Designing a nanobody against D-ribose pyranase

A glutamate on a helix marks this site on D-ribose pyranase from Eubacteriales, offering its charged tip beside a short strand and loops bearing proline and phenylalanine. The binder is a 126-residue nanobody, numbered sequentially along its chain rather than by an antibody scheme. All structures and binding outcomes here are computed, and none has been tested by experiment.

Target sequence: MKKNGILNAQLSQAIAEARHGDTIIILDAGMAVPSDCNYIDLGLVRGIPSFLEVLRAVLNDLVAEQYEVFDLMPQYNPDMYKTIQEMLPNIPGGTASEQKIKELMPTAKAVIRTGEFGSCCNLVLYSASGISRYVEKFHVEFPRVAD

Starting nanobody: QVQLQESGGGLVQAGGSLRLSCAASERIPSNFYVGWFRQGPGKEREFAAAIAWSSGIKYYADSVKGRFTISRDNDKNTVYLQMNSLKPDDTAVYYCAAFRRFSFDEEELLRNVDYWGQGTQVTVSS

Structure prediction before any mutation:
Amino acid sequence: MKKNGILNAQLSQAIAEARHGDTIIILDAGMAVPSDCNYIDLGLVRGIPSFLEVLRAVLNDLVAEQYEVFDLMPQYNPDMYKTIQEMLPNIPGGTASEQKIKELMPTAKAVIRTGEFGSCCNLVLYSASGISRYVEKFHVEFPRVAD
Amino acid sequence: QVQLQESGGGLVQAGGSLRLSCAASERIPSNFYVGWFRQGPGKEREFAAAIAWSSGIKYYADSVKGRFTISRDNDKNTVYLQMNSLKPDDTAVYYCAAFRRFSFDEEELLRNVDYWGQGTQVTVSS
């Protein structure tokens, strides 16, 4: 039994395989996914798992060096955008169009479907090399769901 | 205008613990971070810890992670810093701070502070 972290075997494998410059894509419930990608559908029912639950689990196992949010997120879901920035304060963030996100999907190490119904909750994470220069300047602790 | 009042500083032996409190005079708006900076003898003021008021996300400098724990009580408009396993190098004046913009560039972070407390002295003896 794993001591902690991600229980989903396909997702655990994808994160373990991710190297410098590889992408991990986390999607809301609605974004269309092409057939030729490593698609991991975690959606169970509306809201479960949430986008933030999946993001926290991934960030606990992945060293990211950059991220891009869906380019409509700042306008249509500013609260989620702010939360993502707070979760990833040590690395640069940007935006990506729907077209760019879909173009990345065939080569992404994982394309993860969540149950998230909040608007525009789509995110690209870029895996770091793990070199100390990407080590967090601030140690970031995410609140527990039950807290 | 928000006023910040620190308490809980003092003299403690190495390996000991202290808990600092910072009470705000008004309700802290949800878009704020509240936290602690410290200034040791002959050193520049440096970031120690902060909490995002709405999300509860916590931030620690490398020098204190695993030893210090920041927390908040929304009802009391109060932020706490539990300091464990204290070392002589932790000797400093600890300042409560409130700010709206977080930056991982420490110089910019210091410039972003909207409100400072008066400071409370923590002295760790060997």

That glutamate is the target's Glu86. Each design is compared with the parent, the best nanobody so far.

What happens on changing asparagine 31 to serine and tyrosine 33 to proline in CDR1, and lysine 58 to arginine in CDR2? Result: binding is predicted to weaken, and the complex cannot be placed reliably. In the parent, Asn31 grazes target Lys82, Tyr33 packs and hydrogen-bonds with target Glu86, and Lys58 pairs backbones with target Glu141. Proline may distort the binder's backbone, but any of the three could be responsible.

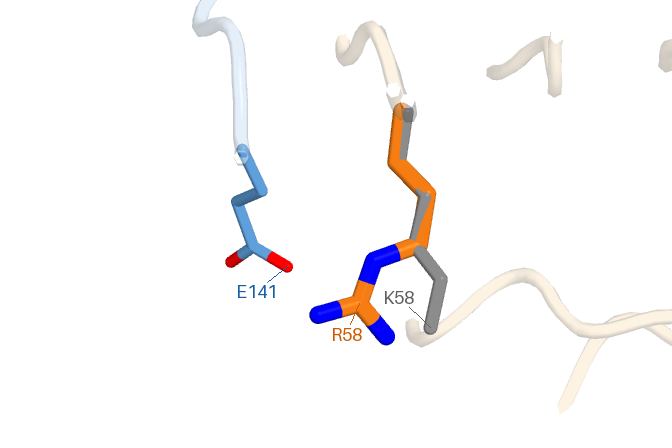
Lysine 58 to arginine, overlaid on the parent's pose near Glu141, with the old side chain gray, the new one orange and target residues blue. Dashes in these pictures mark polar contacts in a single prediction; some don't hold up in repeat predictions, and the text doesn't count them.

How does CDR2 take alanine 52 to valine and isoleucine 57 to leucine? Result: a predicted loss, with no dependable pose. The parent's Ala52 just reaches target Glu86, while Ile57 rests on target Glu86, Met87 and Phe142. Both mutations stay hydrophobic, so added bulk or shifted branching may be the difficulty.

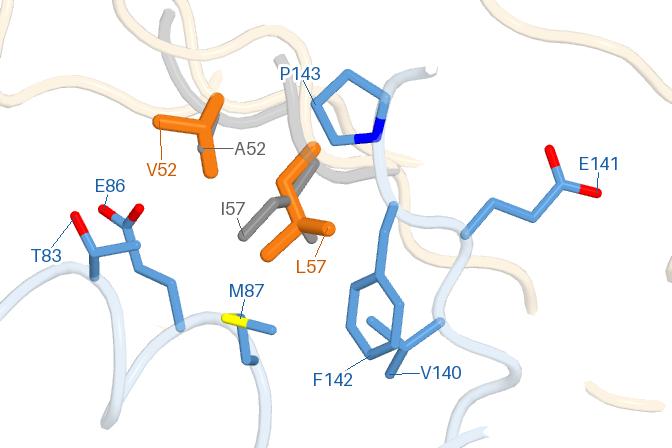
Isoleucine 57 to leucine and alanine 52 to valine, overlaid on the parent's pose near target Glu86, Met87 and Phe142.

What about serine 55 to arginine and glycine 56 to lysine, both in CDR2? Result: the pair is predicted to weaken binding and leaves the pose uncertain. Ser55 hydrogen-bonds to target Glu86 in the parent, and Gly56 brushes target Glu141 and Pro143. Positive charges look suitable near glutamates, but long side chains may not fit this turn.

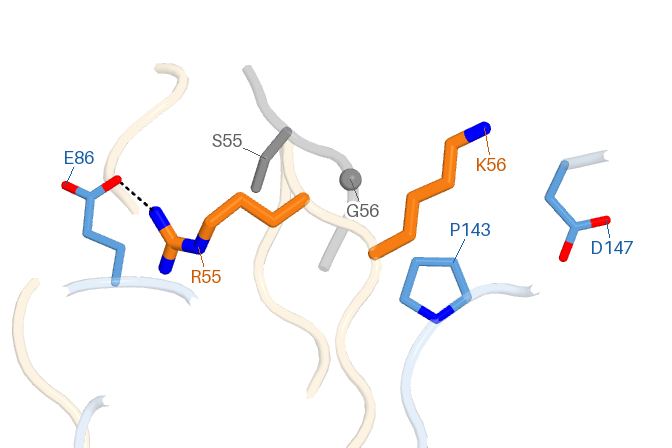
Serine 55 to arginine and glycine 56 to lysine, with target Glu86, Pro143 and Asp147.

What follows from tyrosine 59 to tryptophan in CDR2, with aspartate 105 to proline and leucine 109 to glutamine in CDR3? Result: weaker predicted binding, without a settled pose. The parent's Tyr59 hydrogen-bonds to the target's Glu86 backbone and packs on Glu86, Pro89 and Val140. Binder Asp105 skims target Lys137, and Leu109 covers target Phe138. Proline may constrain the loop, and polar glutamine may suit that ring poorly.

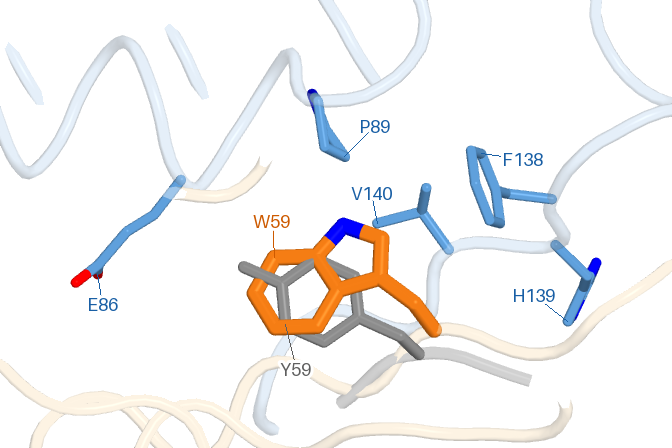
Tyrosine 59 to tryptophan, with target Glu86, Pro89, Phe138 and Val140.

Suppose we pair tyrosine 33 to isoleucine with lysine 58 to arginine? Result: a large predicted gain, and this becomes the parent. Ile33 gives up tyrosine's hydrogen bond and only grazes target Glu86. Arg58 keeps the backbone pairing and packing with target Glu141 and adds a salt bridge, perhaps through its longer reach. Binder Asp62 gains a hydrogen bond to target His139, while Tyr60 stops packing there. The bridge is a plausible contributor, though neither mutation is tested alone.

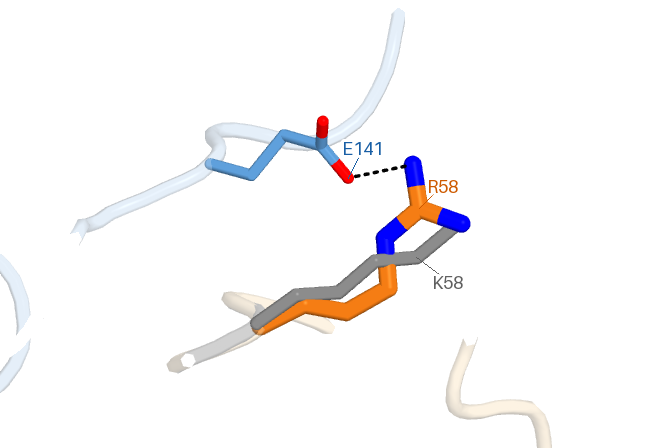
Lysine 58 to arginine, beside target Glu141.

What do serine 55 to lysine and isoleucine 57 to asparagine do? Result: predicted binding falls sharply, and no trustworthy pose emerges. Lysine replaces the short hydroxyl that bonds to target Glu86, and asparagine puts a polar amide where isoleucine meets target Met87 and Phe142. Either could unsettle CDR2.

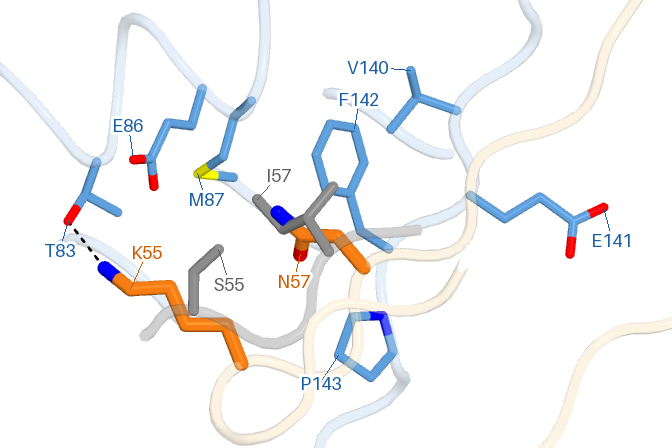
Isoleucine 57 to asparagine and serine 55 to lysine, with target Glu86, Met87 and Phe142.

How does CDR3 respond to arginine 100 to glycine, phenylalanine 102 to tryptophan and glutamate 106 to glutamine? Result: a large predicted loss, with the docking unresolved. In the parent, Arg100 makes a backbone hydrogen bond to target Lys82, Phe102 packs on target Pro89 and Phe138, and Glu106 lies at the edge of target Lys137. Glycine may loosen the loop, tryptophan may crowd it, and glutamine removes a complementary charge.

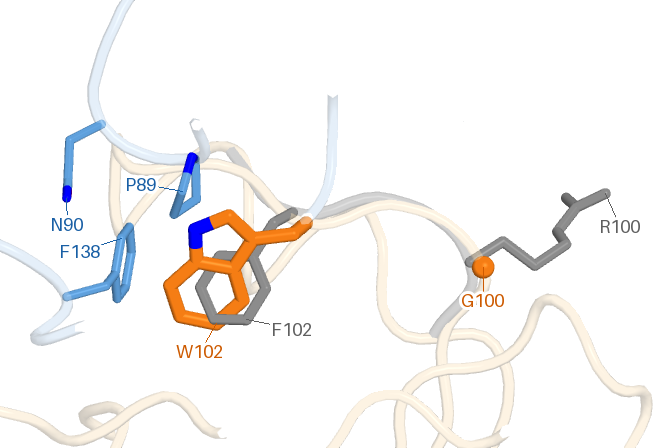
Phenylalanine 102 to tryptophan and arginine 100 to glycine, overlaid on the parent's pose near target Pro89, Asn90 and Phe138.

And isoleucine 33 to leucine with serine 55 to asparagine? Result: these are predicted to weaken binding greatly, leaving no credible pose. The parent's Ile33 hardly meets target Glu86, whereas Ser55 hydrogen-bonds to it. Asparagine can donate such a bond too, so serine's small size may matter, though leucine could also be at fault.

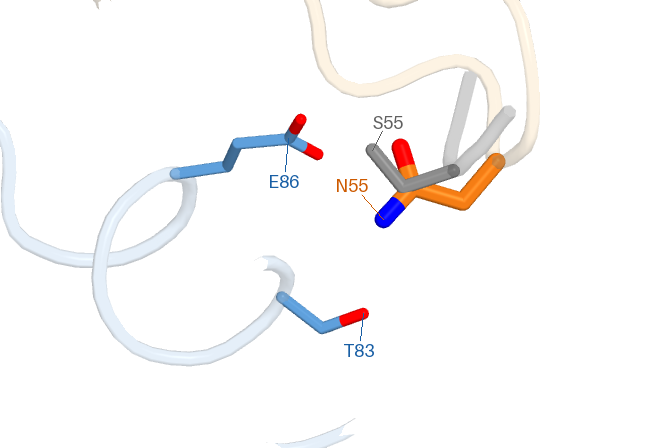
Serine 55 to asparagine, overlaid on the parent's pose near target Thr83 and Glu86.

What comes of alanine 52 to lysine and glycine 56 to leucine in CDR2, plus phenylalanine 104 to leucine in CDR3? Result: much weaker predicted binding, and an undetermined pose. This parent's Ala52 packs on target Glu86, and Gly56 brushes target Glu141 and Pro143, so both sites may lack room. Binder Phe104 lies on target Asn90, Ile91 and Pro92, with backbone hydrogen bonds to Pro89 and Lys137; leucine offers less flat surface.

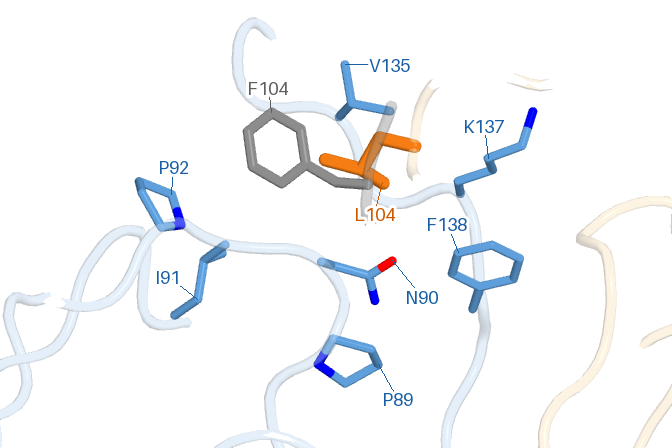
Phenylalanine 104 to leucine, with target Pro89, Asn90, Ile91, Pro92 and Lys137.

Where do asparagine 31 to leucine, arginine 58 to tyrosine and phenylalanine 102 to methionine take us? Result: to a steep predicted loss, with no reliable placement. Tyrosine cannot reproduce Arg58's salt bridge to target Glu141, a possible cause. Yet the design also alters Asn31, with its backbone hydrogen bond to target Lys82, and puts a flexible chain where Phe102 meets target Pro89 and Phe138.

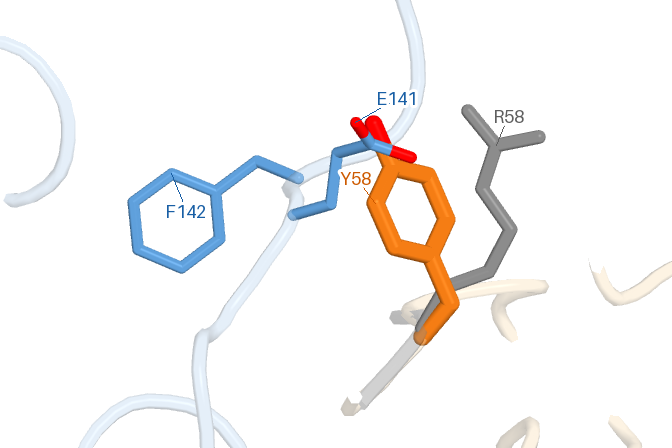
Arginine 58 to tyrosine, overlaid on the parent's pose near target Glu141 and Phe142.

What if tyrosine 59 to tryptophan accompanies phenylalanine 102 to leucine and serine 103 to tyrosine? Result: the trio is predicted to strengthen binding and is carried forward as the parent. Trp59 retains the hydrogen bond to the target's Glu86 backbone and packing on Glu86 and Val140, while trading Pro89 for Phe138. Leu102 still packs on target Pro89 and Phe138, and Tyr103, like serine, makes only glancing contact.

Elsewhere, binder Tyr60 gains a hydrogen bond to target Glu141, Phe104 shifts its packing from target Ile91 and Pro92 to Lys137, and Ile57 leaves target Phe142. Credit cannot be divided, but tryptophan's earlier predicted loss may have come from its companion mutations or its different parent.

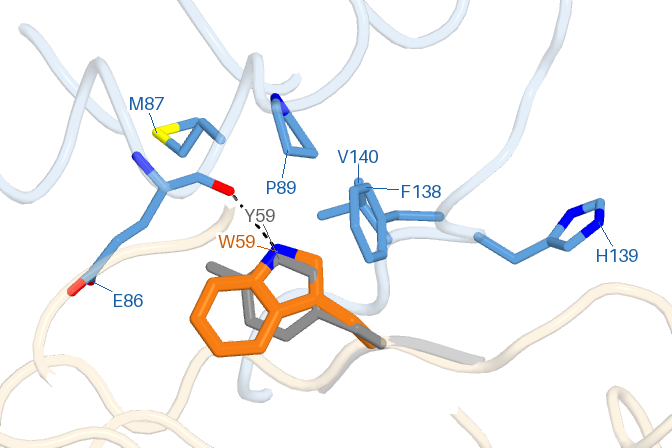
Tyrosine 59 to tryptophan, with target Glu86, Pro89, Phe138 and Val140.

How do asparagine 31 to tryptophan and leucine 102 to isoleucine fare? Result: a large predicted loss. Trp31 preserves the backbone hydrogen bond to target Lys82, and Ile102 still packs on target Pro89 and Phe138. Only binder Tyr60's hydrogen bond to target Glu141 disappears, so the contacts hardly explain a drop this size.

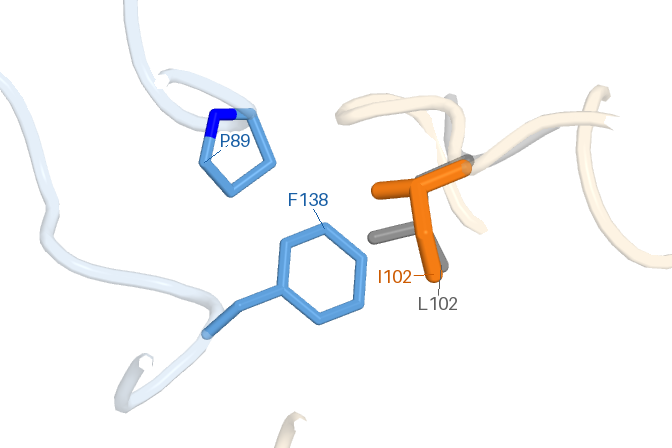
Leucine 102 to isoleucine, with target Pro89 and Phe138.

What is the effect of isoleucine 57 to proline and tyrosine 103 to leucine? Result: binding is predicted to weaken markedly, and the pose becomes doubtful. The parent's Ile57 packs on target Glu86 and Met87, whereas Tyr103 only skims target Lys137 and Phe138. Proline might spoil that packing and bend the backbone just before Arg58.

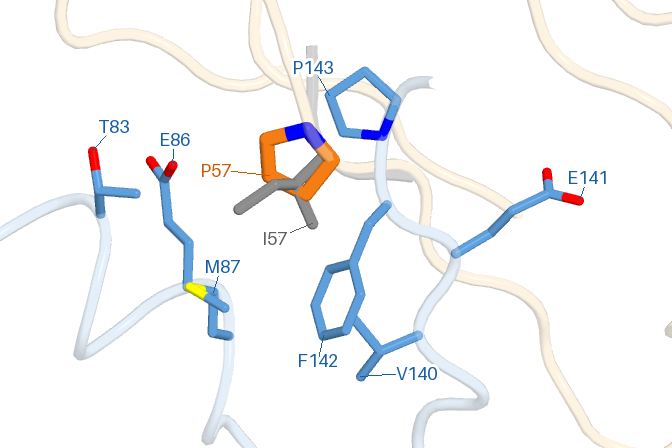
Isoleucine 57 to proline, overlaid on the parent's pose near target Glu86, Met87 and Glu141.

Suppose we return leucine 102 to phenylalanine and tyrosine 103 to serine, and change phenylalanine 104 to leucine? Result: predicted binding is far weaker. Phe102 keeps target Pro89 and Phe138, and Ser103 grazes only Phe138. Leu104 holds target Asn90 and Lys137, exchanges Val135 for Phe138 and adds a backbone hydrogen bond to Lys137. Binder Trp59 slips from target Phe138 and Val140 to Pro89, and Tyr60 loses its hydrogen bond to target Glu141. The CDR3 residues may therefore help position tryptophan.

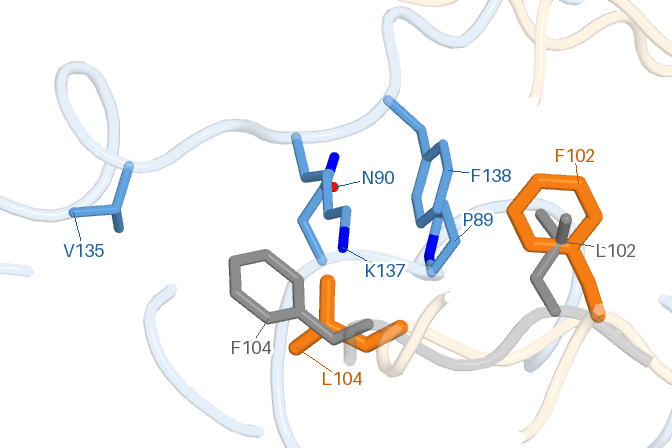
Phenylalanine 104 to leucine and leucine 102 to phenylalanine, with target Pro89, Asn90, Val135, Lys137 and Phe138.

What does CDR2 make of serine 55 to tyrosine, isoleucine 57 to glutamate and tryptophan 59 to phenylalanine? Result: a heavy predicted loss, with no convincing pose. All three parent residues contact target Glu86. Tyrosine is much bulkier than serine, glutamate brings a like charge close, and phenylalanine lacks the donor that lets tyrosine or tryptophan bond to the target's backbone.

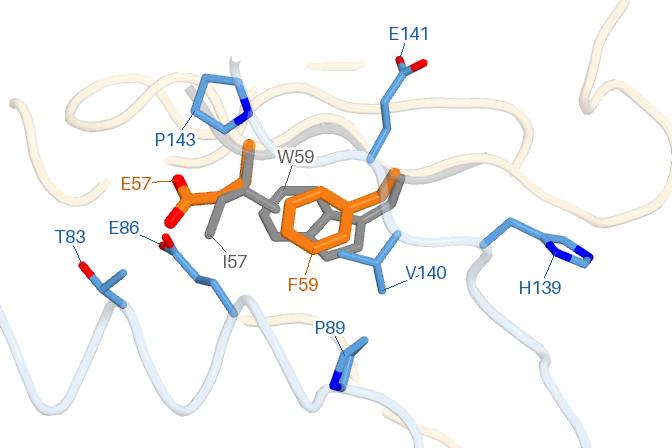
Isoleucine 57 to glutamate and tryptophan 59 to phenylalanine, overlaid on the parent's pose near target Glu86, Val140 and Glu141.

The best design overall carries Ile33, Arg58, Trp59, Leu102 and Tyr103. It has a confidently modelled interface and a large predicted gain over the start.

Final nanobody: QVQLQESGGGLVQAGGSLRLSCAASERIPSNFIVGWFRQGPGKEREFAAAIAWSSGIRWYADSVKGRFTISRDNDKNTVYLQMNSLKPDDTAVYYCAAFRRLYFDEEELLRNVDYWGQGTQVTVSS

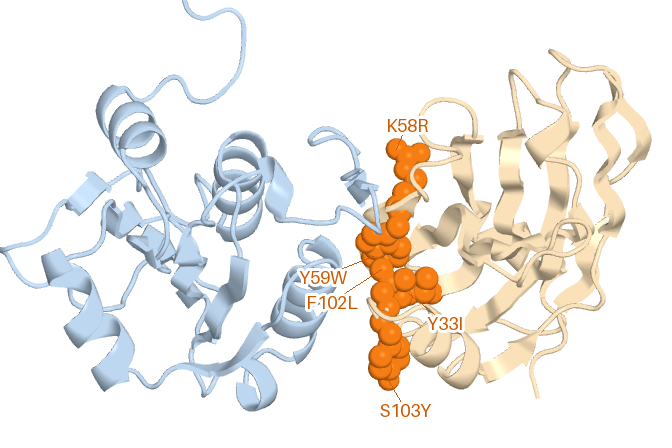
The final complex, with the target pale blue, the binder pale orange and side chains that differ from the start as orange spheres.

So what does this target want? Mutations always come in groups here, so preferences for single positions are inferences. Around target Glu86, the predictions favor a small hydroxyl at binder position 55, isoleucine at 57 and an aromatic hydrogen-bond donor at 59, with isoleucine nearby at 33. Along the target's strand, they favor backbone pairing through binder Arg58 and Tyr60, arginine's positive charge facing Glu141, and polar Asp62 and Lys65 meeting His139.

Target Phe138 is best served in these models by hydrophobic cover from binder Phe47, Trp59, Leu102 and Leu109. Binder Phe104 and the negatively charged Glu106 engage target Lys137, while Asn31 and Arg100 make backbone hydrogen bonds to target Lys82. The predictions argue against enlarging binder positions 52, 55 and 56, replacing Ile57 or Phe104, and introducing proline at the interface. Even swaps between leucine and isoleucine deserve caution.